# Reading a minibinder's interface with elongation factor Ts

The starting design was a 93-residue minibinder against elongation factor Ts from Bacteria candidate phyla. All structures and changes in binding described here came from computation, not experiment.

Target sequence: MPISMDQIKKLRELTGARILDCQKALQEADGDLDKAVAAVEAKGLAKADKIQDRETKVGYIATYTHNTGMVAAMVEMLCETDFVAANEEFRQMVRDIAMQVAAMGAESVEDLLQQDSIKDSEKTIELVIKTLSGKIGEKMTLSRFERYAIES

Starting binder sequence: MPESPEERRLRRLHREMVRALVRGDPERTERAARRYFAYVRELGLDDVPTEFRIDESTVIRTAREGRDVERLAEILGDYLEDQLVVLEHRRLQ

Here is the predicted structure of the unmutated complex.
Amino acid sequence: MPISMDQIKKLRELTGARILDCQKALQEADGDLDKAVAAVEAKGLAKADKIQDRETKVGYIATYTHNTGMVAAMVEMLCETDFVAANEEFRQMVRDIAMQVAAMGAESVEDLLQQDSIKDSEKTIELVIKTLSGKIGEKMTLSRFERYAIES
Amino acid sequence: MPESPEERRLRRLHREMVRALVRGDPERTERAARRYFAYVRELGLDDVPTEFRIDESTVIRTAREGRDVERLAEILGDYLEDQLVVLEHRRLQ
């Protein structure tokens, strides 16, 4: 099986999937990176669909304040275990969503979920969350948010 | 393809840690976790990318509290699988 570590590292950079899943996807795709990316993403989305009914009971709150100090946001994201709540990729996603709220505002959680991510314009906020949820294997819930702005 | 002595030892230390964790034996879990993580560092695998940054203190705390033990065992299984992929590639150069 001549899948190289360099190929695995490249797929991992593109998808964030764990090393073994990257190796398996590359093996099944005969080293074709585009096919392997698609396979990893499809597997993650299928997983996220299967776990939608689970309870979320812990989580992380992130804040973002614009450098002017005139706009700030706070976002609460829930997950299943403290292991995910402490996970840096999870926490970074929540911080990115706080930045999204500060920049764009939102009328509701449902409205926020349907916005295109300013950090990843090919994905909605909902898809960003679902992608990470499927990769990690725990349900994630965008629970609530607040935005403060000094407007004139 | 037969495993190297390093791969076999890593599996054994991992198995001892996870078995003690699942049985709810905190003192045995502490000793086994210290051996496993020390060997991971010896092999230079402590910077292998994983989805989680679980250290021995987390394993020990989970064993004492008894909460989410099955989830932690699953995460640690993922650790072993990824570490074994890295070791295999080192053998094949």

The binder's fourth helix ran along target Arg18, Ile19 and Leu20, reaching as far as Met5. Binder Phe52, Ile54, Thr58, Asp68, Arg71, Leu72 and Ile75 gathered around target Phe83, and the loop carrying binder Pro49 and Glu51 met target Arg12 and Asn87. Every edit below was made to the binder, on the best design so far.

## Design 1: D78W

Asp78, in helix 4, lay against target Arg18, making a salt bridge and a backbone hydrogen bond. Tryptophan here was predicted to leave binding about the same and was not kept. Trp78 still packed on Arg18 but lost the polar links, and binder Asp82 traded its own salt bridge for a hydrogen bond to the target's Ile19 backbone. A ring lying against arginine may have offset those losses.

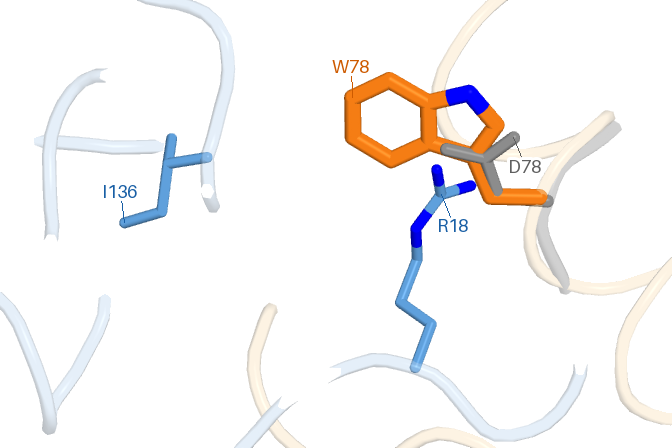
D78W is shown with target Arg18 and Ile136, with the old side chain gray, the new one orange and the target's residues blue. Here and below, any dashes link polar atoms that lie close in one sampled model; some don't hold up in repeat predictions, and the text doesn't count them.

## Design 2: R71H

Arg71, in helix 4, packed on target Thr81, Phe83 and Glu138, formed a salt bridge with Glu138 and hydrogen-bonded to the Ile136 backbone. The edit was predicted to weaken binding and was dropped. His71 touched only Thr81, probably because histidine is too short, and too seldom charged, to replace arginine's polar links.

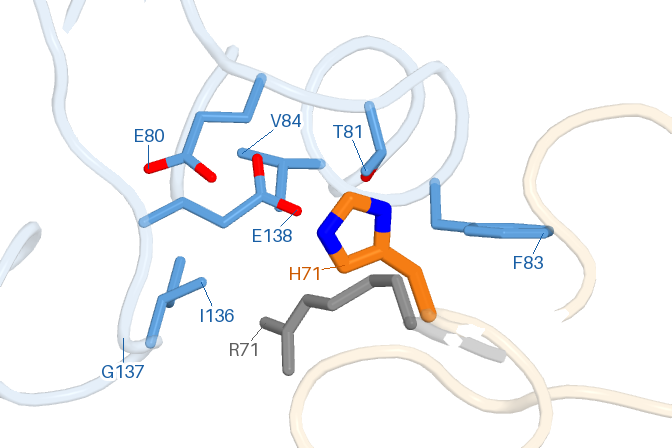
R71H is shown near target Thr81, Phe83, Ile136 and Glu138.

## Design 3: T58V/R71F/L72G

Thr58 in helix 3 and Arg71 and Leu72 in helix 4 all rested on target Phe83. Replacing them together was predicted to be very harmful, and the design was discarded. No reliable bound arrangement emerged. Phenylalanine cannot form a salt bridge, and glycine removes packing and can loosen a helix, but no single edit could be blamed.

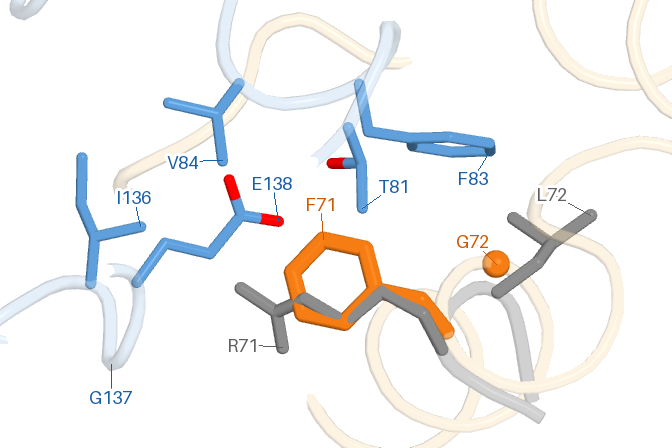
R71F and L72G are shown near target Thr81, Phe83 and Glu138.

## Design 4: L72W/D82V/V85S

Along helix 4, Leu72 touched target Phe83, and Val85 touched target Ile19, Leu20 and Gln23. Binder Asp82 packed on target Arg18 and Ile19, with a salt bridge to Arg18 and a hydrogen bond to the Leu20 backbone. This combination was predicted to weaken binding greatly and was set aside. The binder could not be placed with confidence. Crowding at 72, lost polar links at 82 and thinner packing at 85 were all possible causes.

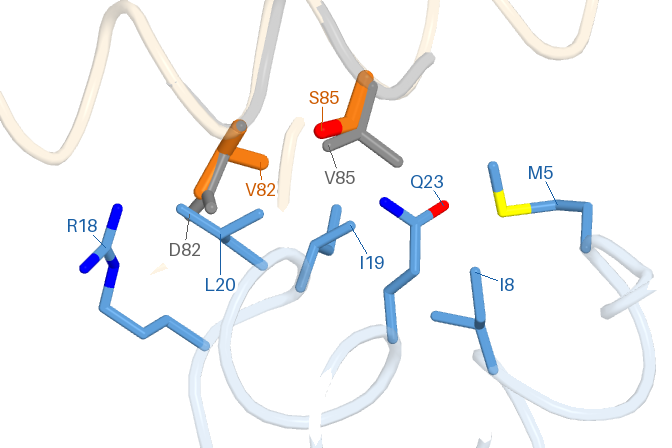
V85S and D82V, with the variant laid onto the earlier design's pose, are shown near target Arg18, Ile19, Leu20 and Gln23.

## Design 5: V85M

Val85 sat on the largely nonpolar patch of target Ile19, Leu20 and Gln23. Methionine was predicted to be harmful, so valine stayed. Met85 kept those neighbors and also reached target Ile8, while binder His89 lost contact with target Ser4. The longer side chain may have nudged the helix end out of place.

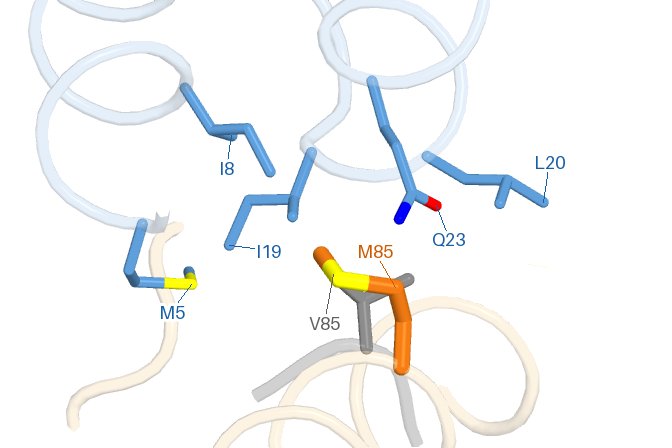
V85M is shown with target Ile8, Ile19, Leu20 and Gln23.

## Design 6: L72F/V85I

Leu72 lay on target Phe83, and Val85 on the patch around target Ile19. The pair was predicted to be harmless but no improvement, and was not carried forward. Both new residues kept their predecessors' partners. Binder Pro49 gained target Ile19, while binder Arg71 and Glu81 slipped off target Phe83 and Leu20, respectively. Modestly larger hydrophobic residues apparently fitted without adding much.

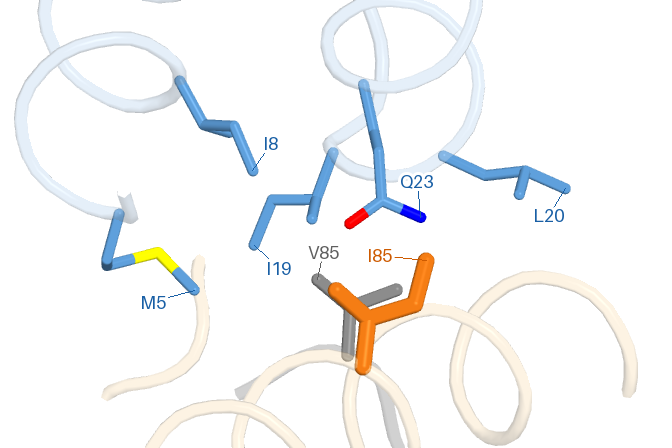
V85I is shown with target Ile19, Leu20 and Gln23.

## Design 7: V48Q/D78E/V85A

Loop residue Val48 only grazed target Ile19, Asp78 paired with target Arg18, and Val85 covered the Ile19 patch. Together the edits were predicted to weaken binding, and none was kept. Gln48 remained peripheral, Glu78 packed on Arg18 without the polar links, and Ala85 hardly reached its patch. New hydrogen bonds from binder Pro49 and Asp82 evidently did not compensate. Lost packing at 85 was a plausible cause, though it was not isolated.

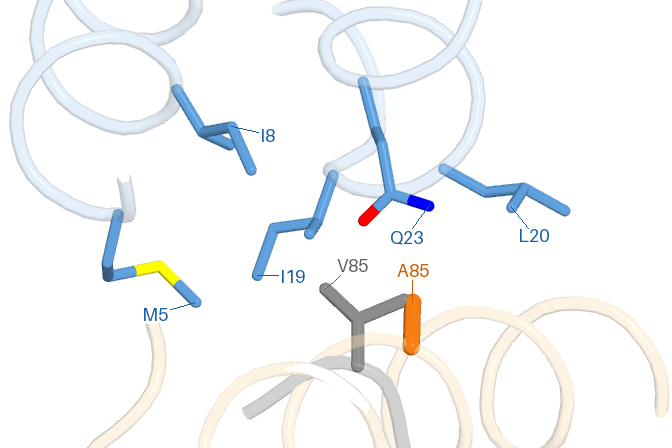
V85A is shown with target Ile19, Leu20 and Gln23.

## Design 8: P49L

Pro49, in the binder's loop, packed against target Arg12. Leucine was predicted to strengthen binding, and this became the best design so far. Leu49 only brushed Arg12, so the contacts did not explain the gain.

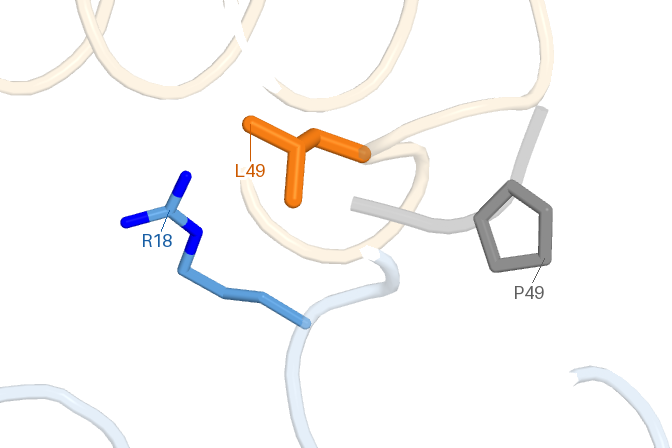
P49L, with the old binder laid onto the new pose, is shown near target Arg18.

## Design 9: D82V

Binder Asp82 linked helix 4 to target Arg18, Ile19 and the Leu20 backbone. Changed alone to valine, it was predicted to weaken binding severely, and the edit was rejected. No dependable pose remained. Valine can neither pair with arginine nor accept a side-chain hydrogen bond, which suggested that these polar links anchored the helix. This edit may have been enough to account for design 4.

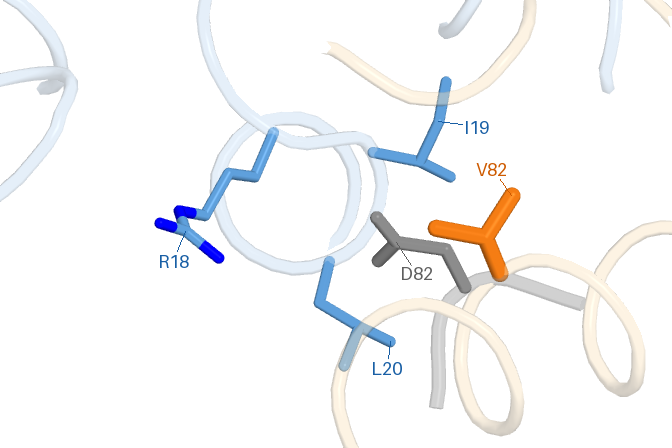
D82V is shown with target Arg18, Ile19 and Leu20.

## Design 10: E51S

Loop residue Glu51 made a backbone hydrogen bond to target Asn87 and sat near the like charge of target Glu89. Serine was predicted to make little difference and was not adopted. Ser51 removed the charge and added hydrogen bonds to Asn87 and the target's Glu88 backbone, while binder His89 gained target Ile8. Perhaps these bonds merely replaced ones with water.

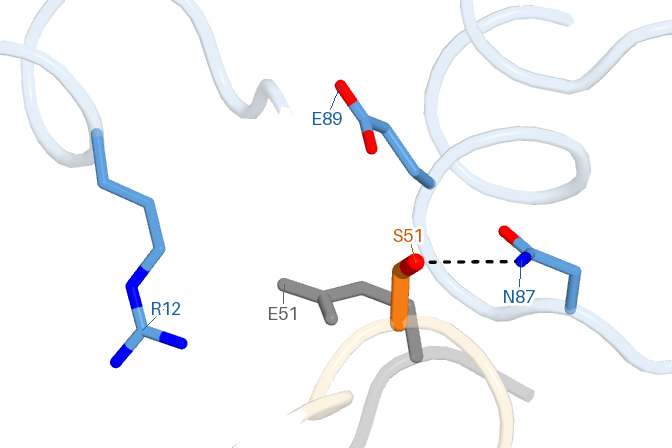
E51S is shown with target Arg12, Asn87 and Glu89.

## Design 11: R67M

Arg67, in a binder loop, formed a salt bridge with the target's Asp82. The swap was predicted to be harmless, though without benefit, and was left behind. Met67 made no lasting contact with the target, implying that the salt bridge had contributed little.

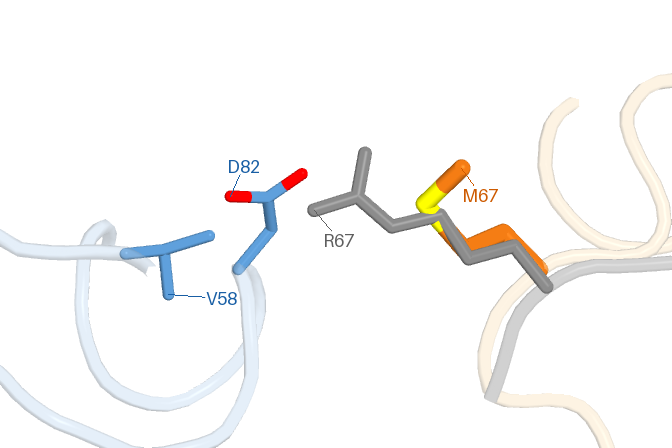
R67M is shown near target Val58 and Asp82.

## Design 12: E51N/F52V

Glu51 bonded to target Asn87 through its backbone, and its loop neighbor Phe52 packed on target Phe83, Val84 and Ile136. The pair was predicted to be helpful and became the best design so far. Asn51 kept the Asn87 bond, packed on target Lys135 and hydrogen-bonded to its backbone. Val52 held Phe83 and Ile136 but not Val84, and binder Leu49 gained a backbone hydrogen bond to target Arg12. The smaller residues may have let the loop settle better, although their contributions could not be separated.

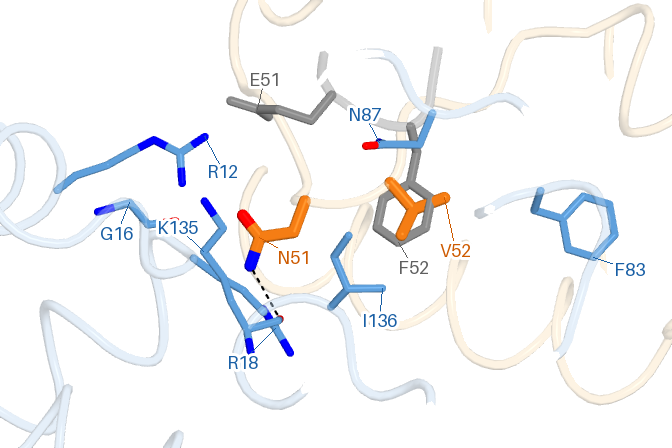
E51N and F52V, with the old binder laid onto the new pose, are shown near target Phe83, Asn87, Lys135 and Ile136.

## Design 13: N51F

Asn51 tied the loop to target Asn87 and Lys135. Phenylalanine was predicted to weaken binding, so asparagine remained. Phe51 kept the backbone bond to Asn87 and packed on target Arg18, but left Lys135, and binder Val52 lost target Ile136. A bulky ring unable to hydrogen-bond probably shifted the loop.

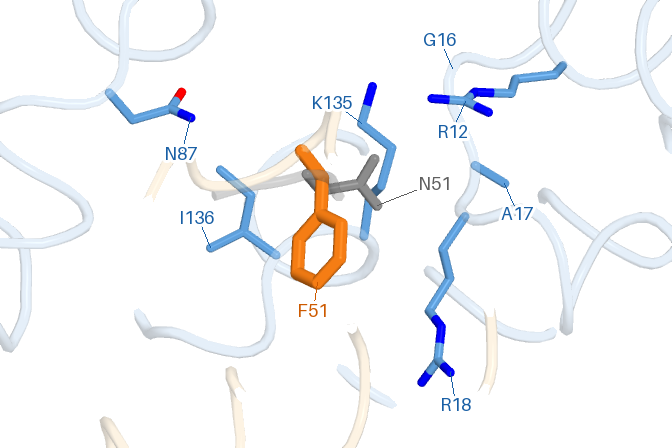
N51F is shown with target Arg18, Asn87, Lys135 and Ile136.

## Design 14: L49P/D78N/Q83M

Leu49 made a backbone hydrogen bond to target Arg12, Asp78 paired with target Arg18, and binder Gln83, in helix 4, had no stable target partner. These edits were predicted to strengthen binding, giving a new best design so far. The restored Pro49 packed on target Arg12 and Ile19, and binder Asn51 gained a hydrogen bond to Arg12. Asn78 replaced the salt bridge with a hydrogen bond, while Met83 made no steady contact. Proline may have suited the remodelled loop, but no edit could be credited alone.

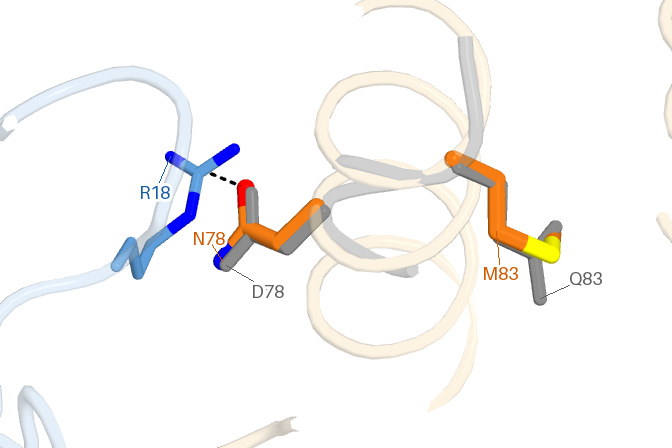
D78N and Q83M are shown near target Arg18.

## Design 15: V52W

Val52 rested on target Phe83 and Ile136. Tryptophan was predicted to be very harmful and was not kept. Trp52 touched both and added target Val84, but binder Asn51 lost target Lys135 and binder Val86 lost target Met5. The starting phenylalanine had fitted here, but the larger indole probably pushed the loop aside.

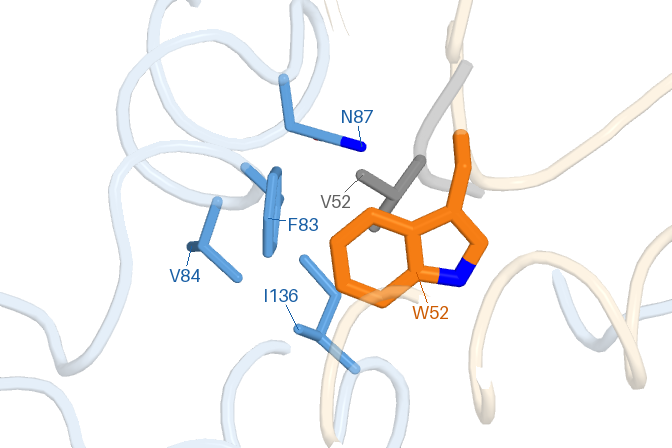
V52W is shown with target Phe83, Val84, Asn87 and Ile136.

## The final design

Design 14 was the best overall, with a confidently modelled interface and far stronger predicted binding than the start. It carried E51N/F52V/D78N/Q83M, position 49 having returned to proline.

Final binder sequence: MPESPEERRLRRLHREMVRALVRGDPERTERAARRYFAYVRELGLDDVPTNVRIDESTVIRTAREGRDVERLAEILGNYLEDMLVVLEHRRLQ

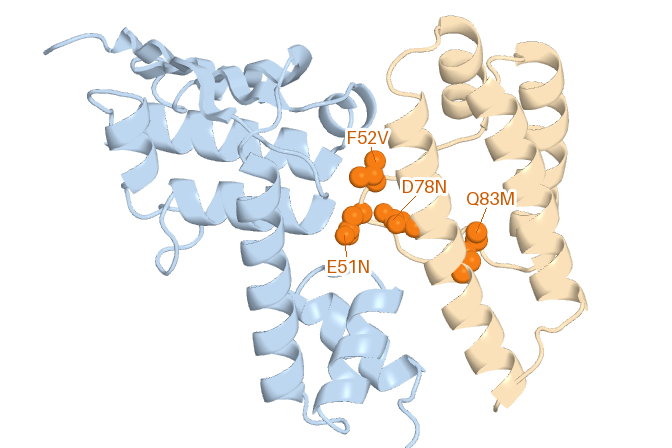
The final complex is shown with the target pale blue, the binder pale orange and the side chains that differ from the start as orange spheres.

## What this target wants from a binder

The predictions favored two polar anchors on helix 4: aspartate at binder position 82, facing target Arg18 and the Leu20 backbone, and arginine at 71, reaching target Glu138 and the Ile136 backbone. They also favored keeping target Phe83 enclosed by binder Val52, Ile54, Thr58, Leu72 and Ile75, with a compact branched residue at 85 against target Ile19 and Leu20. In the loop, the best-scoring arrangement paired a small hydrophobic residue at 52 with asparagine at 51, which hydrogen-bonded to target Arg12 and the Gly16 and Lys135 backbones. Charge appeared dispensable at binder positions 67 and 78.

The predictions argued against valine at 82, histidine at 71, methionine at 85, phenylalanine at 51 and tryptophan at 52. Reaching an extra target residue brought no predicted benefit when neighboring contacts were lost in exchange.